# Shaping a minibinder against a copper amine oxidase-like protein

The starting design is a 63-residue minibinder that meets its target, a copper amine oxidase-like protein from Paenibacillus, through three strands.

Target sequence: MTKYRRYLVRGLGVLLAAMFLMRAAGQEARLTSDEIQALRAVYPLYTNDPPHALVGNMPFRVAVALDAGTFAEVEIINARRTPSVYGYDAIVHWHIRGPRLPERVELFSIEYGWEPPLKPGMRIIAVLLESNAKRLAGQYPIVWHLAYYVTDDGYVLSTRDDDFSAAMNGRRAGRLVDEIRRIPPKP

Starting binder: SDIKLVQFFVETVSGKAKTVVVEIDADSVAVSAVPKRDDDGKDVLAVTVRDKDGNEHVQIIPL

Predicted starting complex, target first:
């Protein structure tokens, strides 16, 4: 009995270590630059800055450290267009950081002539913080420079080029989630 | 009187994150915003819009 118990414990430890190493190796996987470029046909960069670009965009790490809102993964269920905005119904799949959200949320993005809006079935990791405008109550503006597409295979692609995006592009979504959770709150 | 929406995502002077959506005339040639405090020390966003004639107009938005 005692020798079989030692072998079982040791065998279980090796199995758990192998499973951890396989998970860790999967999290280190990264798309190549060519794969990222090909995916930009479906997951385009947001390259058209509006005329108000002189207002500094809050860097991603600063937004996380300020607890700027809820960081979550959402899936677009439905999209609708009005003359000035794209509206979305979305499901919150994962709460990553910040206040809890309802399971279903409404999002919007201002149409800047940008190609093309989010489609049903697409997923993003984004910060969700309601606007202070009363007529937009219950709706979350998409903050594009802080949003990441999540591919069907679970990789992240930024909507903008910046230093944080360069570090995250083509990585597993779990790497971005870990980074969001790791950043300490600003004092 | 066509309008367009402009979105700001700013850090306030007091160090909070805010989203603001502003309506401007669609023919405006520039828009900018500066986080400030008002005379009472409250956070505001000073939004400056330059129209097609070159005139600037400032709107103060509470944060």
């Amino acid at each position: 009995m005692t020798k079989y118990r030692r072998y079982l414990v040791r065998g279980l430890g090796v199995l758990l270590a192998a499973m951890f190493l396989m998970r860790a190796a999967g999290q280190e996987a990264r798309l190549t630059s060519d794969e990222i470029q090909a995916l930009r046909a479906v997951y385009p960069l947001y390259t058209n800055d509006p005329p108000h670009a002189l207002v500094g965009n809050m860097p991603f790490r600063v937004a996380v450290a300020l607890d700027a809102g809820t960081f979550a993964e959402v899936e677009i269920i439905n999209a609708r267009r009005t003359p000035s905005v794209y509206g979305y119904d979305a499901i919150v799949h994962w709460h990553i950081r910040g206040p809890r959200l309802p399971e279903r949320v409404e999002l919007f993005s201002i149409e800047y002539g940008w190609e093309p809006p989010l489609k049903p079935g697409m997923r993003i990791i984004a910060v969700l913080l309601e606007s202070n405008a009363k007529r937009l109550a219950g709706q979350y503006p998409i903050v594009w420079h802080l949003a990441y597409y999540v591919t069907d295979d679970g990789y992240v692609l930024s909507t903008r080029d910046d230093d944080f995006s360069a570090a995250m592009n083509g990585r597993r979504a779990g790497r971005l989630v870990d980074e969001i959770r790791r950043i300490p709150p600003k004092p | 009187s066509d309008i367009k929406l402009v979105q700001f995502f700013v850090e306030t002077v007091s160090g909070k994150a805010k989203t603001v959506v502003v309506e401007i005339d669609a023919d405006s040639v520039a828009v900018s915003a500066v986080p400030k405090r008002d005379d009472d020390g409250k956070d505001v966003l000073a939004v400056t819009v330059r129209d097609k004639d070159g005139n600037e107009h400032v709107q103060i938005i509470p944060l």

On the first strand, binder F9 lies among target M58, A68, V127, V143 and L146. On the second, binder T19 and V21 rest near target S131 and F108, while the third strand touches target P51 and H52. Throughout, residues numbered below 50 are the binder's and those above 50 are the target's.

All structures and binding changes here are computed, not measured. Each candidate is built on the best design so far, the incumbent, and compared with it.

## 1. Position 23

The edit is E to R at position 23, on the second strand, where the glutamate forms a salt bridge with target R135. This edit is predicted to hurt binding. The new arginine sits close to R135, so attraction probably gives way to repulsion. The starting design remains the incumbent.

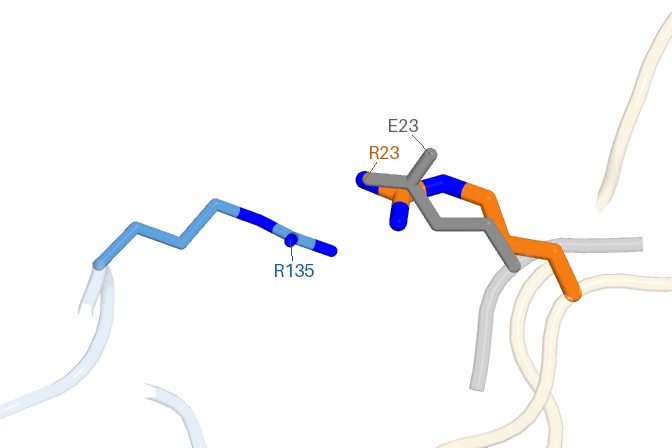
E to R at position 23 beside target R135, with the old side chain gray, the new one orange and target residues blue. The close-ups each come from a single predicted structure, whose polar contacts are dashed; the discussion ignores those that don't recur across predictions.

## 2. Position 11

The edit is E to A at position 11, on the first strand. The glutamate lies against target L66 and pairs with K186. The modelled binder is comparable to the incumbent, which stays. Alanine only grazes M58 and L66, so the lost salt bridge seems to contribute little, perhaps because water competes for both charges.

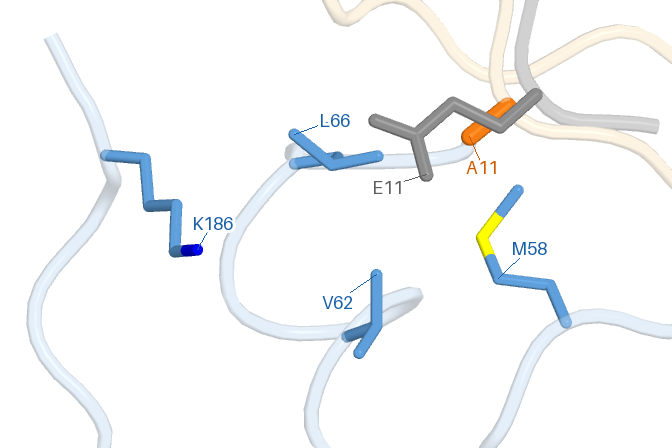
E to A at position 11, with target M58, L66 and K186.

## 3. Position 15

The edit is G to D at position 15, a second-strand site that just brushes target L66. Predicted binding is on par with the incumbent, and glycine stays. The aspartate does form a salt bridge with K186, but pairing with this lysine again appears to matter little.

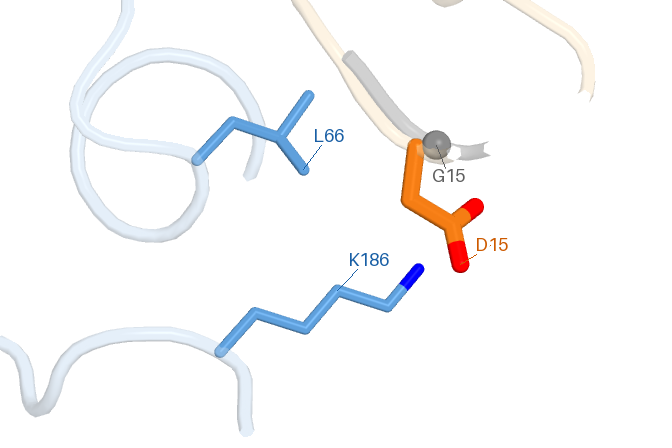
G to D at position 15, with target L66 and K186.

## 4. Positions 18 and 21

Two second-strand edits come together: K to R at position 18 and V to I at position 21. The lysine hardly reaches target L129, while the valine rests on F108. Introducing the pair increases predicted affinity, and both enter the incumbent.

R18 remains marginal, whereas I21 touches F108, I110 and S131. New backbone hydrogen bonds join binder F9 to target M58 and binder T19 to target N132. Closer seating may explain the gain, but neither edit can be credited alone.

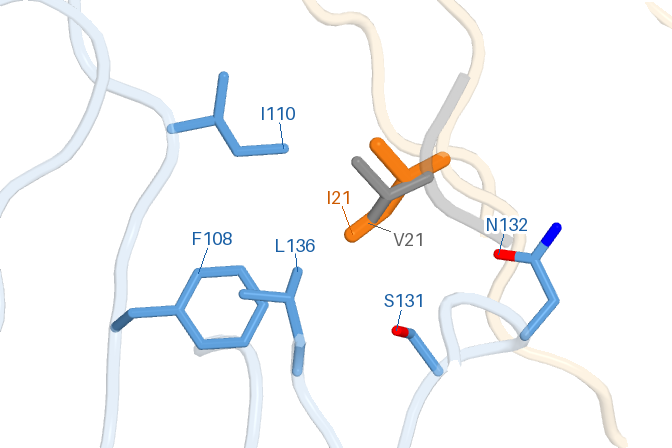
V to I at position 21, with target F108, I110 and S131.

## 5. Position 19

The edit is T to N at position 19. In the incumbent, this second-strand threonine contacts target S131 and P141 and shares a backbone hydrogen bond with N132. The edit is predicted to help binding and is carried forward.

Asparagine keeps the N132 link, nestles against L129 and P141, and hydrogen-bonds to the backbones of both. Its amide probably reaches polar groups on these target loops that the shorter threonine cannot satisfy as well.

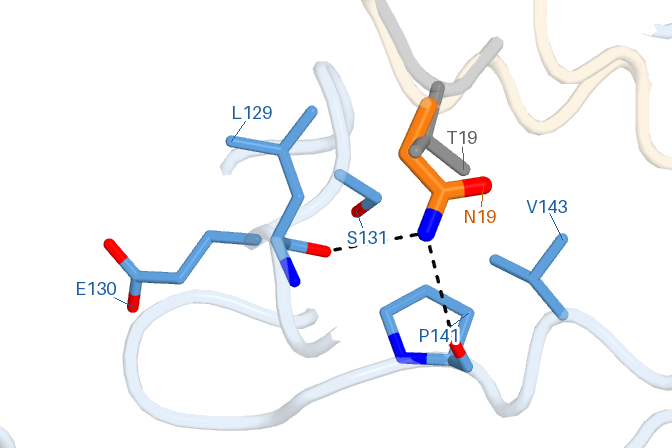
T to N at position 19, with target L129, S131 and P141.

## 6. Position 30

The edit is A to V at position 30, on the third strand, where alanine skims target H52. This candidate is computed to bind about as well as the incumbent and is set aside. Valine finds no consistent target contact, so its extra bulk apparently goes unused.

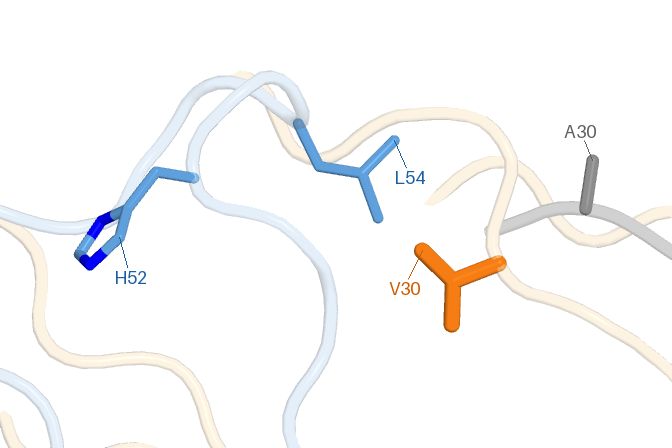
A to V at position 30, with target H52 and L54.

## 7. Position 7

The edit is Q to H at position 7, on the first strand. The glutamine hydrogen-bonds to the backbone of target I142. The result is predicted to be a better binder and becomes the incumbent.

Histidine gives up that bond and settles against I110, P141 and V143. A flat ring plausibly covers this nonpolar patch better than a flexible amide. Nearby, binder I21 gains contact with target S131 and A133, while binder N19 loses its hydrogen bond to P141.

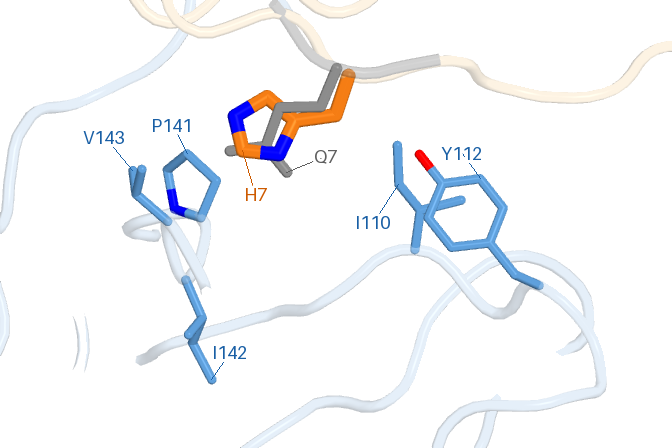
Q to H at position 7, with target I110, P141, I142 and V143.

## 8. Position 21

The edit is I to V at position 21. Isoleucine touches target F108, S131 and A133, with a backbone hydrogen bond to N132. Introducing valine leaves predicted affinity about unchanged, so I21 stays.

Of these contacts, only S131 is lost. Either branched side chain seems adequate in this setting, which cautions against attributing candidate 4's gain to isoleucine alone.

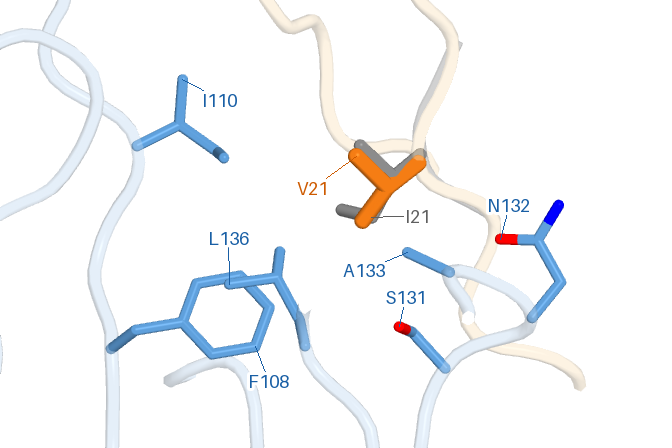
I to V at position 21, with target F108, S131, N132 and A133.

## 9. Positions 9 and 11

The edits are F to H at position 9 and E to Q at position 11. Phenylalanine contacts target M58, V143 and L146, while glutamate contacts L66 and K186. The pair looks binding-neutral in the prediction and is not kept.

H9 retains M58 and V143, and Q11 touches M58 and L66 without a salt bridge. Binder V6 and F8 gain contact with target P51, and binder V10 with V55, possibly offsetting the losses.

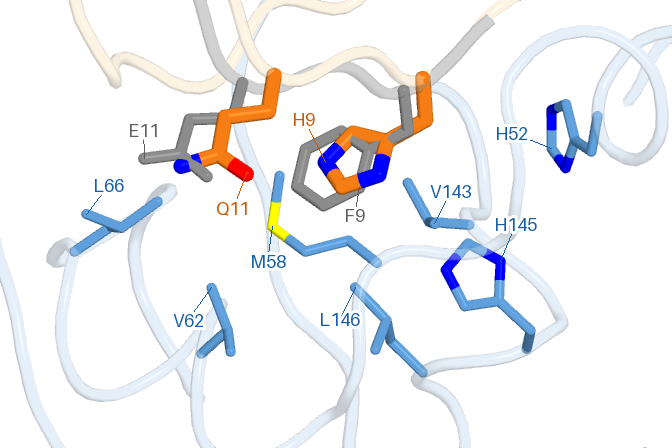
F to H at position 9 and E to Q at position 11, with target M58, L66, V143 and L146.

## 10. Position 11

The edit is E to A at position 11, now in the updated incumbent, where glutamate still meets target L66 and K186. The modelled binder is comparable to the incumbent, and E11 stays. Alanine once more makes only glancing contact with M58 and L66, reinforcing the inference that this salt bridge is dispensable.

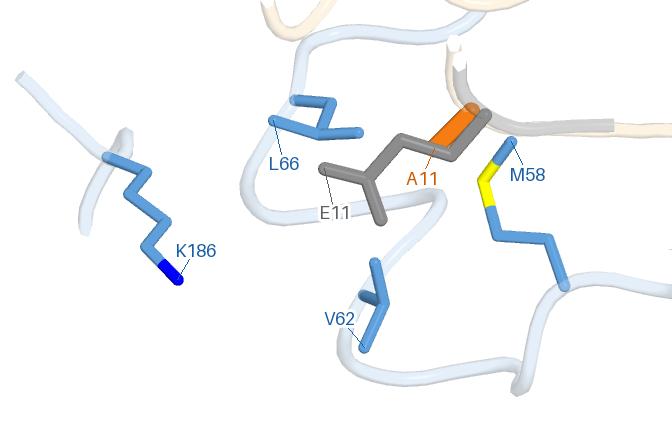
E to A at position 11, with target M58, V62, L66 and K186.

## 11. Position 19

The edit is N to L at position 19. Asparagine hydrogen-bonds to the target L129 backbone, touches S131 and P141, and pairs its own backbone with N132. The result is predicted to be a far poorer binder, so N19 stays.

Leucine contacts L129, S131 and P141 and preserves the N132 link, but its side chain cannot hydrogen-bond. It probably covers a polar backbone group without giving it a partner.

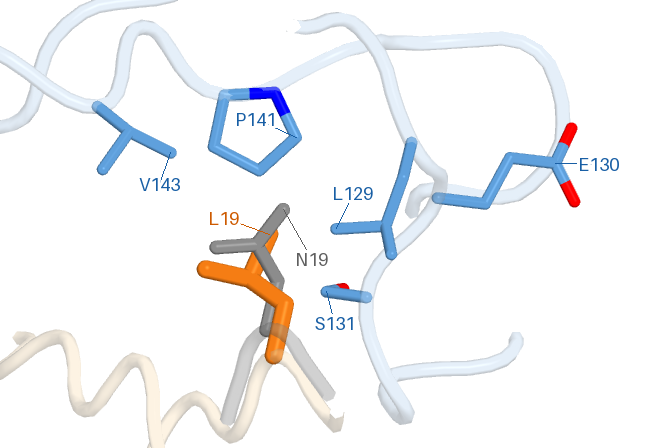
N to L at position 19, with target L129, S131 and P141.

## 12. Position 5

The edit is L to V at position 5, where the first-strand leucine spans target S84 and I110. Introducing valine decreases predicted affinity, and the incumbent stands. Only the I110 contact survives, suggesting that leucine's longer reach matters.

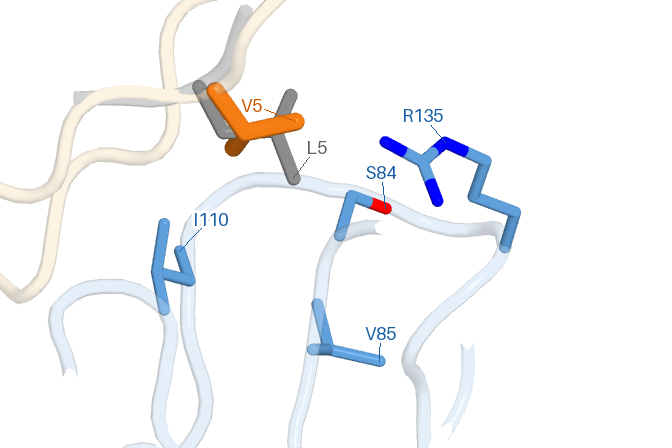
L to V at position 5, with target S84 and I110.

## 13. Positions 23 and 33

The edits are E to Q at position 23 and A to L at position 33. Glutamate pairs with target R135, and the third-strand alanine grazes V55. Together they are predicted to hurt binding, and neither is kept.

L33 now presses on V55, but Q23 has no stable partner. Losing the salt bridge is a plausible cause, consistent with candidate 1, although the two effects cannot be separated.

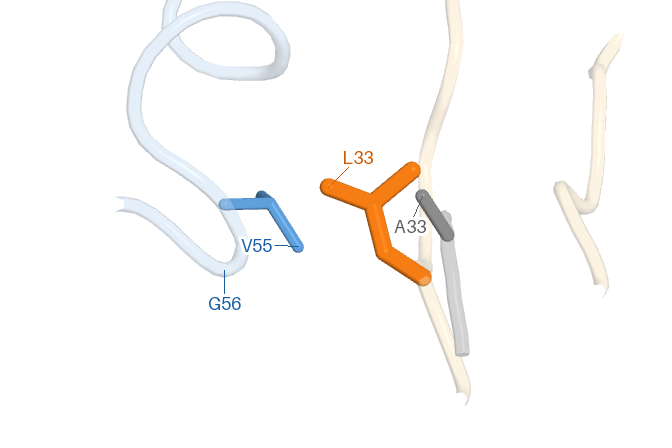
A to L at position 33, with target V55 and G56.

## 14. Position 19

The edit is N to V at position 19, replacing the amide that bonds to the target L129 backbone beside S131 and P141. This binder is predicted to be much weaker than the incumbent, which stays.

Like leucine, valine touches all three residues and keeps the N132 link, yet lacks the side-chain hydrogen bond. Binder H7 also loses contact with P141 and V143, so the disturbance may spread to the first strand.

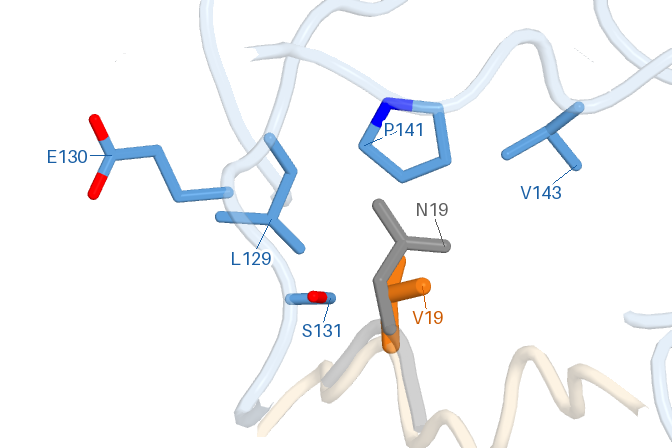
N to V at position 19, with target L129, S131 and P141.

## 15. Positions 19 and 30

The edits are N to A at position 19 and A to G at position 30. Asparagine holds the same loop contacts, while alanine lightly brushes target P51 and L54. The result is predicted to be a poorer binder, and both edits are dropped.

A19 touches L129 and S131 and keeps the N132 link, while G30 has no lasting contact. The missing amide again offers an explanation. The loss is milder than with leucine or valine, perhaps because alanine crowds the site less, though the second edit blurs the comparison.

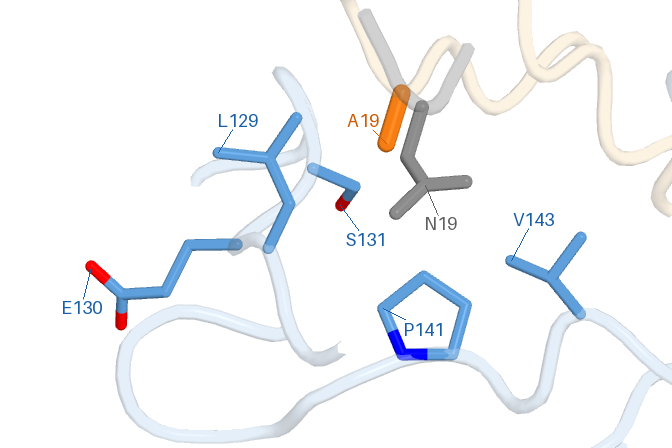
N to A at position 19, with target L129, S131 and P141.

## The final design

The best design overall is candidate 7, which carries Q to H at position 7, K to R at position 18, T to N at position 19 and V to I at position 21. Its modelled interface is confident, and it is predicted to bind far better than the start.

Final binder: SDIKLVHFFVETVSGKARNVIVEIDADSVAVSAVPKRDDDGKDVLAVTVRDKDGNEHVQIIPL

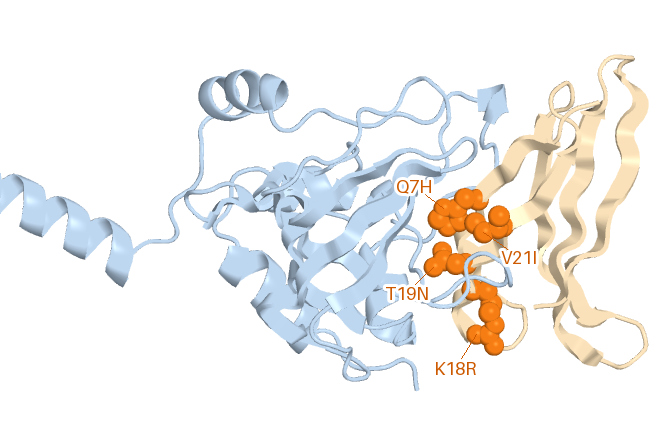
The final complex, with the target pale blue, the binder pale orange and side chains that differ from the start as orange spheres.

## What this target wants

The predictions favor an interface carried by the binder's first two strands. Position 19 is the most sensitive site tested, preferring asparagine, whose amide can bond to the target L129 backbone. Position 7 favors a histidine ring against I110, P141 and V143, position 5 a leucine reaching S84 and I110, and position 23 a negative charge facing R135.

Position 21 accepts isoleucine or valine against F108. Position 9 holds a ring against M58 and V143, with histidine tolerated in the one pairing tried. Charge pairs with target K186 and extra bulk at position 30 bring little predicted benefit. The predictions argue against a positive charge at position 23, shortening position 5 to valine and, above all, a bulky nonpolar side chain at position 19.